# Side-chain chemistry at an antibody interface with a restriction endonuclease

An aspartate, flanked by a histidine and a phenylalanine in a surface loop, lay at the heart of the site studied here. The target was a restriction endonuclease from the Terrabacteria group, possibly a single domain of it, and the binder was an antibody Fv.

Target sequence: MSGEEFEEFIAKIFCKMGYIANVTQYSHDFGVDIIAEKDGRKIGIQAKCYANPVSNSAIQEIVAGIKYYDCQKGLVITNNIFTKAAIELAQANSIQLWDRKKLEEKISETFS

Starting Fv: VH: QVQLVQSGAEVKKPGASVKVSCKASGYTFTNSSINWVRQAPGQGLEWMGLIIVYNGKTNYAQKLQGRVTMTTDTSTSTAYMELRSLRSDDTAVYYCARLDRDGFFLYWGQGTLVTVSS VL: DIQMTQSPSSLSASVGDRVTITCKASQNIDDKLGWYQQKPGKAPKRLIYSASSLSSGVPSRFSGSGSGTEFTLTISNLQPEDFATYYCQQRLILPLTFGQGTKLEIK

A model of the two together, with the target as the first chain:
Amino acid sequence: MSGEEFEEFIAKIFCKMGYIANVTQYSHDFGVDIIAEKDGRKIGIQAKCYANPVSNSAIQEIVAGIKYYDCQKGLVITNNIFTKAAIELAQANSIQLWDRKKLEEKISETFS
Amino acid sequence: QVQLVQSGAEVKKPGASVKVSCKASGYTFTNSSINWVRQAPGQGLEWMGLIIVYNGKTNYAQKLQGRVTMTTDTSTSTAYMELRSLRSDDTAVYYCARLDRDGFFLYWGQGTLVTVSS
Amino acid sequence: DIQMTQSPSSLSASVGDRVTITCKASQNIDDKLGWYQQKPGKAPKRLIYSASSLSSGVPSRFSGSGSGTEFTLTISNLQPEDFATYYCQQRLILPLTFGQGTKLEIK
Repeated sequence: MSGEEFEEFIAKIFCKMGYIANVTQYSHDFGVDIIAEKDGRKIGIQAKCYANPVSNSAIQEIVAGIKYYDCQKGLVITNNIFTKAAIELAQANSIQLWDRKKLEEKISETFS
Repeated sequence: QVQLVQSGAEVKKPGASVKVSCKASGYTFTNSSINWVRQAPGQGLEWMGLIIVYNGKTNYAQKLQGRVTMTTDTSTSTAYMELRSLRSDDTAVYYCARLDRDGFFLYWGQGTLVTVSS
Repeated sequence: DIQMTQSPSSLSASVGDRVTITCKASQNIDDKLGWYQQKPGKAPKRLIYSASSLSSGVPSRFSGSGSGTEFTLTISNLQPEDFATYYCQQRLILPLTFGQGTKLEIK
């Protein structure tokens, strides 16, 4: 699955959850690939389809991105796992993380 | 195809202002930021700042804070960079540039030479 | 700010040679590094993105390696059109910063 295909798939999950979710090119500046909006609140989403664990640099990017795109929450989603450093930085900056297990749970809940 | 076409060369006196334009085509203008990079004669590349076209937010290099303004006109798909209180060390080629999806600069304008002399 | 230091500042080489240019970041930037080629009077041209990924249309004699703080651009089998100035650039955090450049001249 390509990175673009993964982004579109994540956007569909959020649409099924009741969000208005759009994949946009402006997100590439600051690691926000999707903006999902519900009840006037925005989630900035980074979608990483990687062969390797997601590192803390992804978190550094989205911390800036949620500020620049006026998002109330930040979320990083991967089909893999996060490094310990990424998890620690996400906790310190209140960034939510969905690893492969969490993503599979959401797919099950959304499309079952 | 993506193109960034800049306004022509300018000659200015110290203390004046310059406004360089960058007309974008071949993509949806609001989908990406526009960055400005300058290069003094014989020198390296210096990032000046960016504007996020989608919401108008800017980030300027600290050295230029207070002297630079970056704007856009979405009806003409044009970005502008204005540099005020010009000094001779502002003599440079000014580039507009856009990231590709990978987050690195792929698309550059042709450059605009601004010469500041007495 | 993240400082990017290139070495060497200049080098001379012959057509057919292999050359290596090094870029050091003042802090860990993971793989958030690009390499650009610039010829006189022209805008920079991207060669490598994400430390090691070759831009479309760039010859395979160009390669990038490294992560963290130390990065290398290697040009194999130098061609006449490769004599130019090369810049590395980080994009992990603002302000975006470039190395000072490496001028590759024909011997």

All structures and binding effects were computed rather than measured, and may be mistaken. Antibody residues carry the prefix H: (heavy chain) or L: (light chain) and are numbered sequentially along each chain; target residues have no prefix. Each mutant was compared with the parent sequence, meaning the best design up to that point.

## The Asp29 loop and the Asp70 edge

The first substitution, H:Leu99Thr, replaced a CDR-H3 leucine that rested against Asp29. It improved predicted binding and entered the parent sequence. The threonine hydrogen-bonded to Asp29, although H:Arg101 lost its backbone hydrogen bond to His28. A small hydroxyl-bearing side chain probably suited the carboxylate better than a hydrocarbon did.

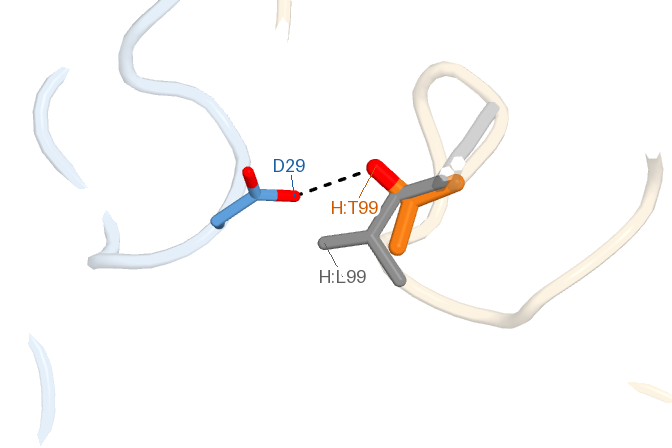
H:Leu99Thr beside Asp29, with the old side chain in gray, the new one in orange and the target in blue. The close-ups each come from a single predicted structure, whose polar contacts are dashed; the text counts only contacts that most of the models share.

In CDR-H2, H:Lys57Arg altered a lysine that lay against Tyr68 and formed a salt bridge with Asp70. Of parent and mutant, neither was the clearly better predicted binder, so the lysine stayed. Arginine reproduced these contacts, suggesting that either long, positive side chain could serve.

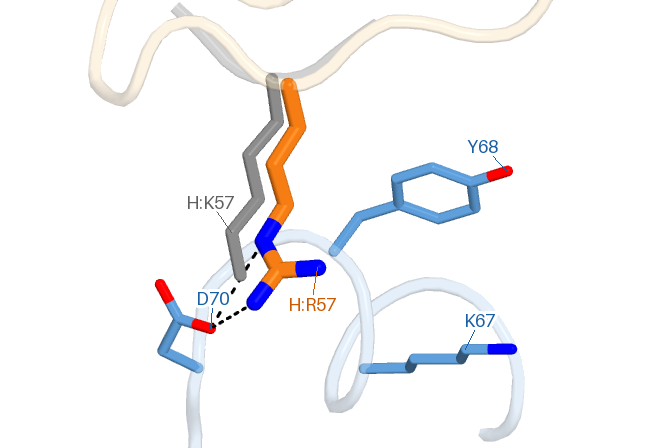
H:Lys57Arg with Lys67, Tyr68 and Asp70.

## The CDR1 loops and the Ser57 patch

L:Asp30Asn removed the charge from a CDR-L1 residue that hydrogen-bonded to Ser55 and Ser57 and sat against the latter. With this substitution, predicted binding weakened sharply. The mutant could not be placed reliably on the target, so no contacts explained the loss, though serine hydroxyls may have favored a charged acceptor over an amide.

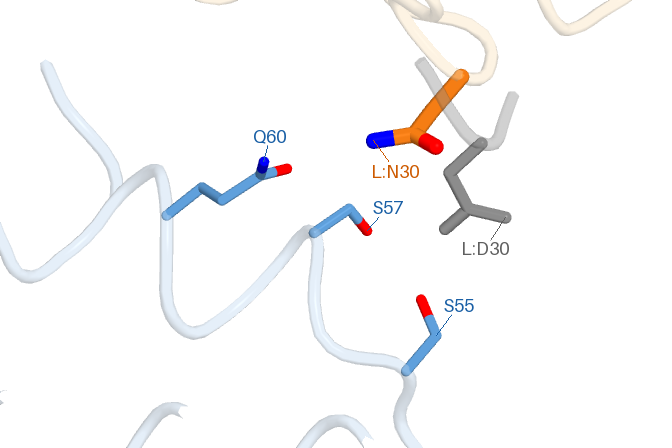
L:Asp30Asn with Ser55, Ser57 and Gln60.

The next mutant combined H:Ser32Asp with L:Lys32Gln. The serine had only grazed Tyr26 and Asp29, while the lysine had stood near the similarly charged Lys48. The pair was predicted to hurt binding severely, and no dependable arrangement of the complex emerged. A new carboxylate near Asp29 may have been repelled, but neither substitution was tested alone.

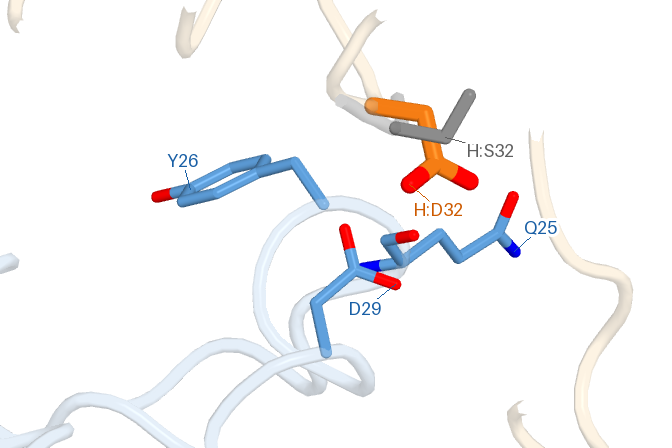
H:Ser32Asp, superimposed on the parent's pose, with Gln25, Tyr26 and Asp29.

L:Leu92Val shortened a CDR-L3 side chain that contacted the helical residues Ser57 and Gln60. In this case, modelled binding got worse. Valine still touched Ser57 but no longer Gln60, presumably for lack of reach.

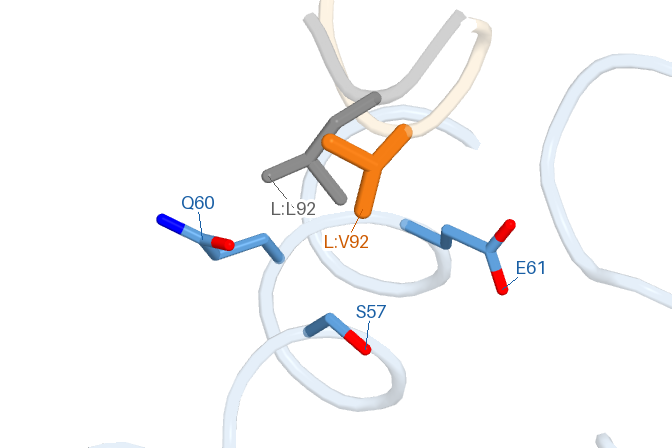
L:Leu92Val with Ser57, Gln60 and Glu61.

## The aromatic surface facing the heavy chain

H:Asn31His and H:Ile52Trp were introduced together. The asparagine had shared a backbone-to-backbone hydrogen bond with Tyr26, and the isoleucine had nestled against Phe30, Tyr68 and Tyr69. The combination greatly weakened predicted binding and left the binding geometry uncertain. Tryptophan may have crowded the aromatic rings, although a contribution from histidine could not be excluded.

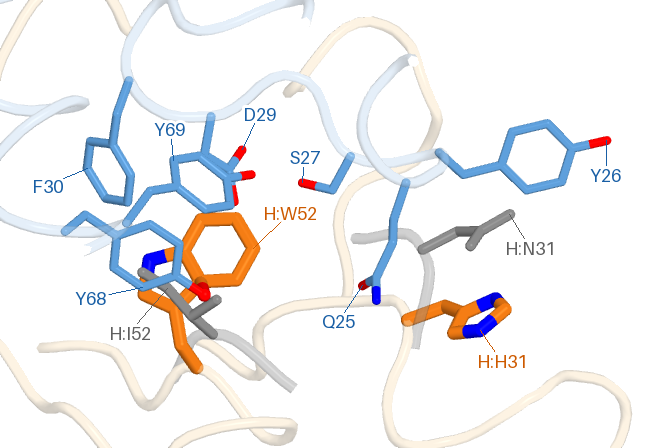
H:Ile52Trp and H:Asn31His with nearby target residues, including Tyr26, Phe30, Tyr68 and Tyr69.

H:Lys57Val put a short, neutral side chain in place of the lysine spanning Tyr68 and Asp70. Of the two sequences, the parent was the better predicted binder. Valine kept the Tyr68 contact but could not pair with Asp70, which likely accounted for the decline.

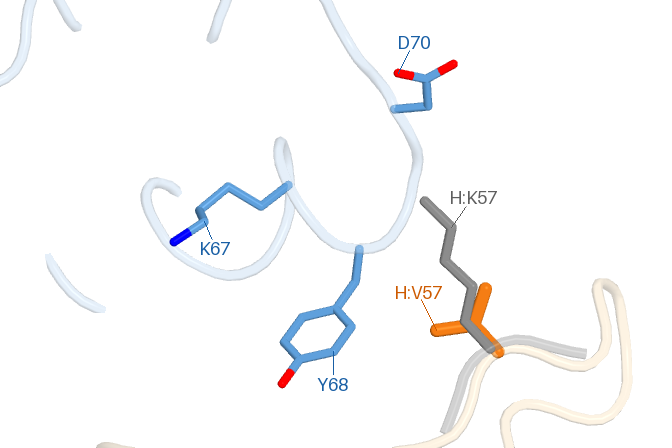
H:Lys57Val with Lys67, Tyr68 and Asp70.

H:Ile52Leu moved the branch point of the side chain touching Phe30, Tyr68 and Tyr69. With leucine, computed binding held roughly steady, and the parent was retained. The same rings remained in contact, so this surface apparently accepted either medium-sized aliphatic residue.

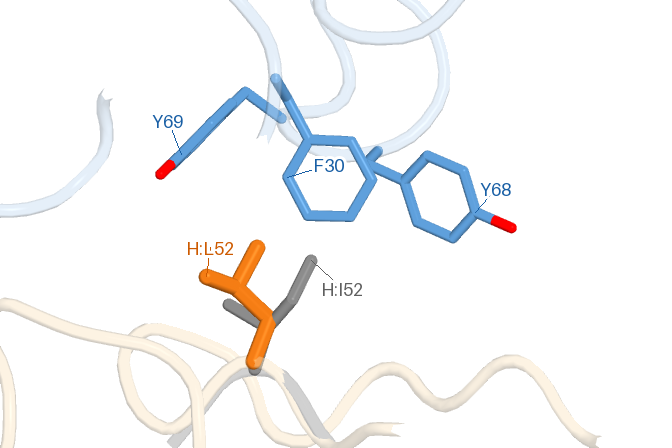
H:Ile52Leu with Phe30, Tyr68 and Tyr69.

H:Tyr54Ile was paired with L:Leu96Arg. The CDR-H2 tyrosine had leaned on Tyr26, whereas the CDR-L3 leucine had made no consistent target contact. This pair helped predicted binding, and both substitutions were carried forward. Isoleucine still met Tyr26, and arginine hydrogen-bonded to the Asp29 backbone, while H:Leu50 lost its packing against Phe30 and L:Leu92 against Gln60. The new hydrogen bond was a plausible source of the gain, but the two substitutions were not separated.

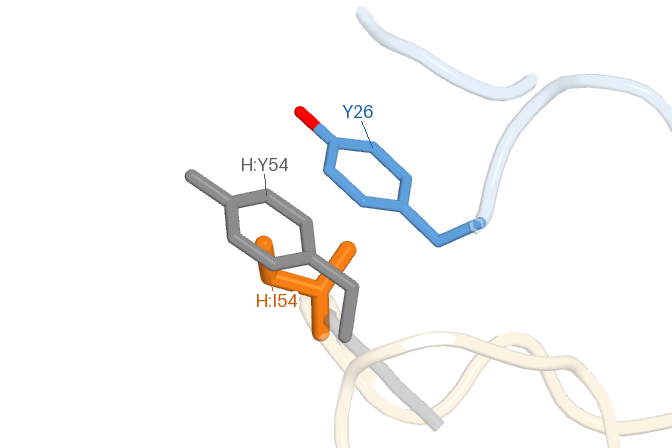
H:Tyr54Ile beside Tyr26.

## Polar surfaces at Ser55, Asp29 and Glu4

L:Asp30Gln placed a longer amide where aspartate had hydrogen-bonded to Ser55 and Ser57. Here, predicted binding got worse. Glutamine stayed against Ser57 without the hydrogen bonds, although H:Leu50 regained its contact with Phe30. Since asparagine had also fared poorly, the carboxylate itself probably mattered, beyond side-chain length.

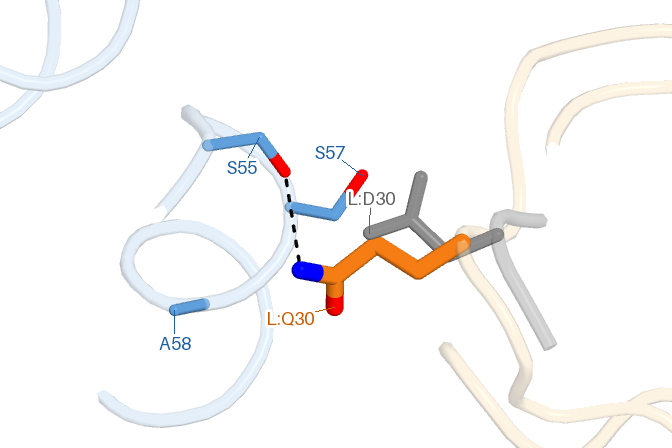
L:Asp30Gln with Ser55, Ser57 and Ala58.

H:Ser33Val and H:Leu50Glu replaced, respectively, a hydrogen-bond partner of Asp29 and a leucine in marginal contact with Phe30. Together they weakened predicted binding drastically, and the mutant had no reliably modelled position on the target. Losing the hydroxyl, adding negative charge near the Asp29 loop, or both could have been responsible.

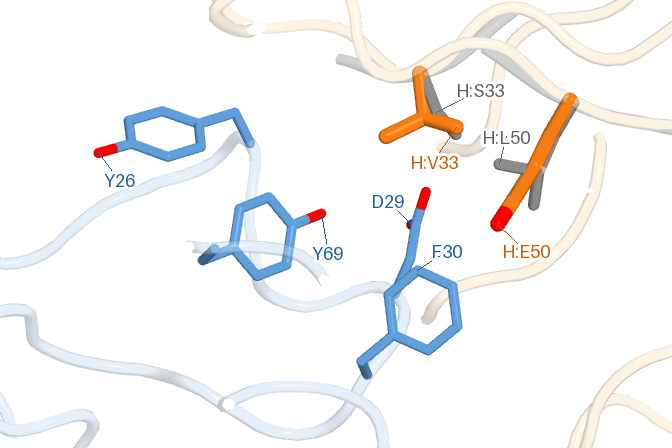
H:Ser33Val and H:Leu50Glu, superimposed on the parent's pose, with Tyr26, Asp29, Phe30 and Tyr69.

H:Asp102Tyr changed a CDR-H3 residue that had no persistent contact with the target. Between parent and mutant, the better predicted binder was the mutant, which became the new parent sequence. Tyrosine only brushed Glu4, while L:Arg91 gained a hydrogen bond to the His28 backbone. So slight a direct contact explained little; removing a negative charge near the acidic Glu4 and Glu7 may have mattered more.

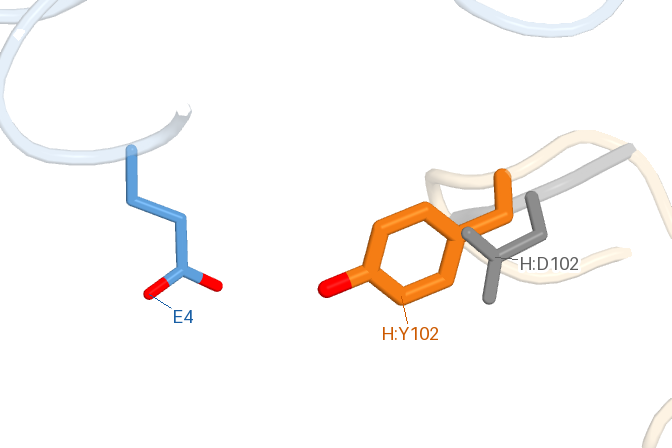
H:Asp102Tyr beside Glu4.

## Heavy-chain contacts at the rim and center

H:Lys57Phe replaced the lysine, which in this parent hydrogen-bonded to the Lys67 backbone as well as engaging Tyr68 and Asp70. With phenylalanine, predicted binding weakened greatly. Only its Tyr68 contact survived, although H:Ile52 picked up Phe30. As with valine, loss of the charged group was the likely cause, perhaps compounded by the ring's rigid bulk.

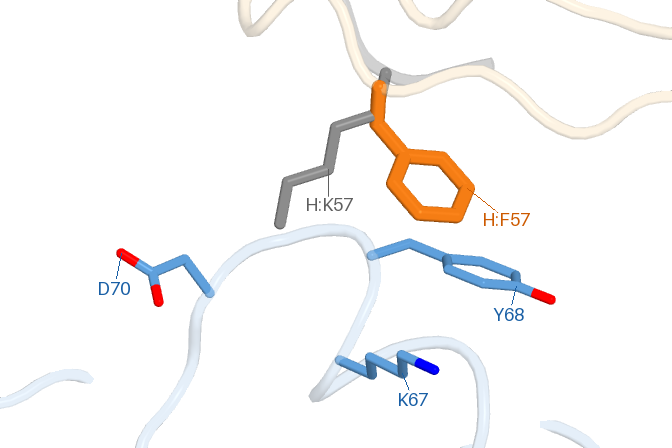
H:Lys57Phe with Lys67, Tyr68 and Asp70.

H:Thr99Arg introduced a positive charge where threonine had touched and hydrogen-bonded to Asp29. This substitution was predicted to hurt binding severely. Arginine nevertheless formed a salt bridge with Asp29 and hydrogen bonds to the His28 and Asp29 backbone, so its own contacts did not explain the result. Among other shifts, H:Arg101 lost its packing against Glu4 and L:Arg91 its bond to His28, suggesting that the long side chain displaced its neighbors.

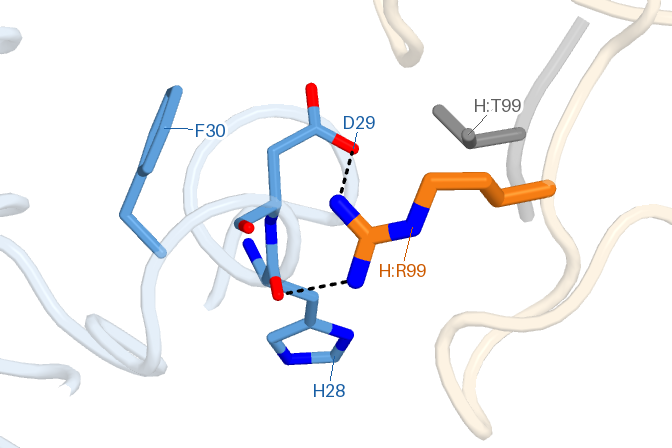
H:Thr99Arg with His28, Asp29 and Phe30.

H:Asn31Asp changed the CDR-H1 residue whose backbone bonded to that of Tyr26. For this mutant, expected binding stayed about where it was, and the asparagine was kept. Aspartate added a contact with Gln25 and preserved the hydrogen bond, probably because that bond involved no side-chain atoms.

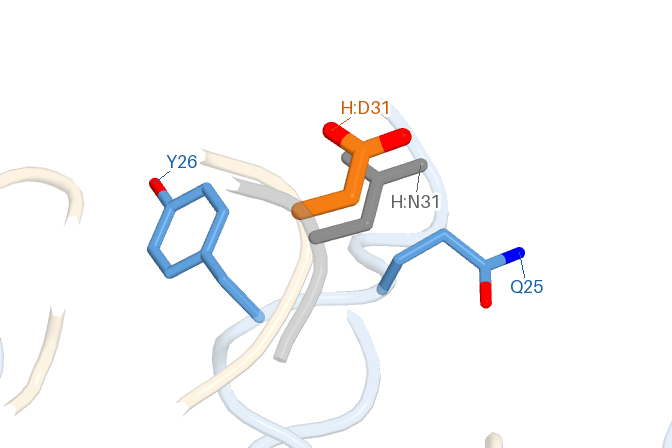
H:Asn31Asp with Gln25 and Tyr26.

H:Ile52Leu was then combined with H:Thr99Arg, in a parent where isoleucine contacted Tyr68 and Tyr69 and threonine bonded to Asp29. The pair greatly weakened predicted binding. Leucine additionally reached Phe30, and arginine again engaged His28 and Asp29, but L:Arg91 lost its bonds to their backbone and H:Arg101 its salt bridge with Glu7. Arginine was the likely cause, since it had been similarly damaging alone, whereas leucine had been neutral in an earlier parent.

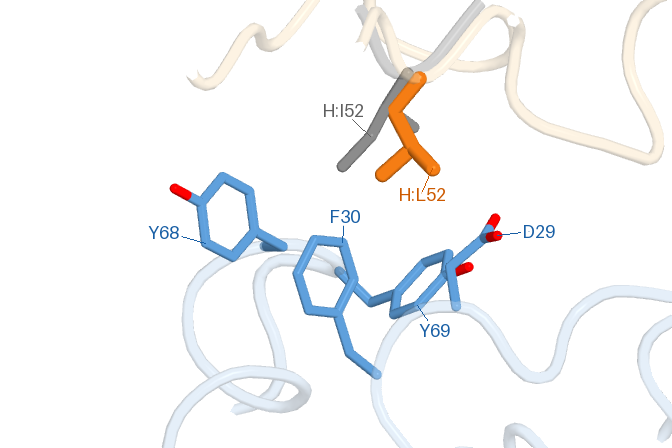
H:Ile52Leu with Asp29, Phe30, Tyr68 and Tyr69.

## The interface as a whole

The best design carried H:Tyr54Ile, H:Leu99Thr, H:Asp102Tyr and L:Leu96Arg. It was predicted to bind far better than the starting Fv, and its interface was modelled with moderate confidence.

Final Fv: VH: QVQLVQSGAEVKKPGASVKVSCKASGYTFTNSSINWVRQAPGQGLEWMGLIIVINGKTNYAQKLQGRVTMTTDTSTSTAYMELRSLRSDDTAVYYCARTDRYGFFLYWGQGTLVTVSS VL: DIQMTQSPSSLSASVGDRVTITCKASQNIDDKLGWYQQKPGKAPKRLIYSASSLSSGVPSRFSGSGSGTEFTLTISNLQPEDFATYYCQQRLILPRTFGQGTKLEIK

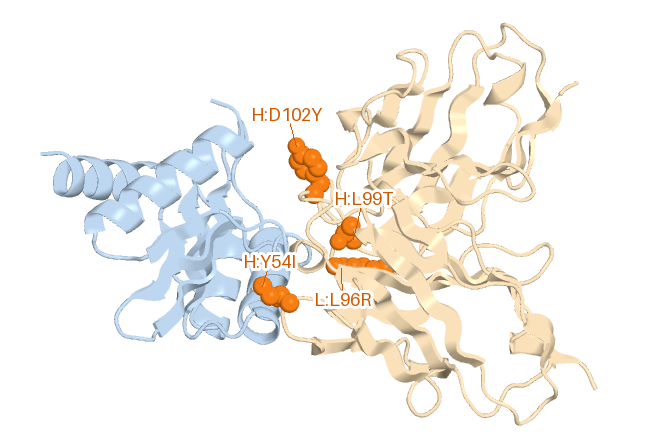
The final complex, with the target in pale blue, the antibody in pale orange and the substituted side chains as orange spheres.

At the center, the predictions favored small hydroxyl-bearing residues at H:33 and H:99 to meet Asp29, with arginines at L:91 and L:96 reaching that loop's backbone. At the rim, they favored lysine or arginine at H:57 opposite Asp70, aspartate at L:30 opposite Ser55 and Ser57, and leucine over valine at L:92. The aromatic surface accepted isoleucine or leucine at H:52. Near Glu4 and Glu7, which H:Arg101 bridged, tyrosine was preferred to aspartate at H:102.

The predictions argued against hydrophobic residues at H:57, amides at L:30 and arginine at H:99, despite its added contacts. Less certainly, because the evidence came from paired substitutions, they also disfavored a bulky ring at H:52 and new acidic residues near Asp29.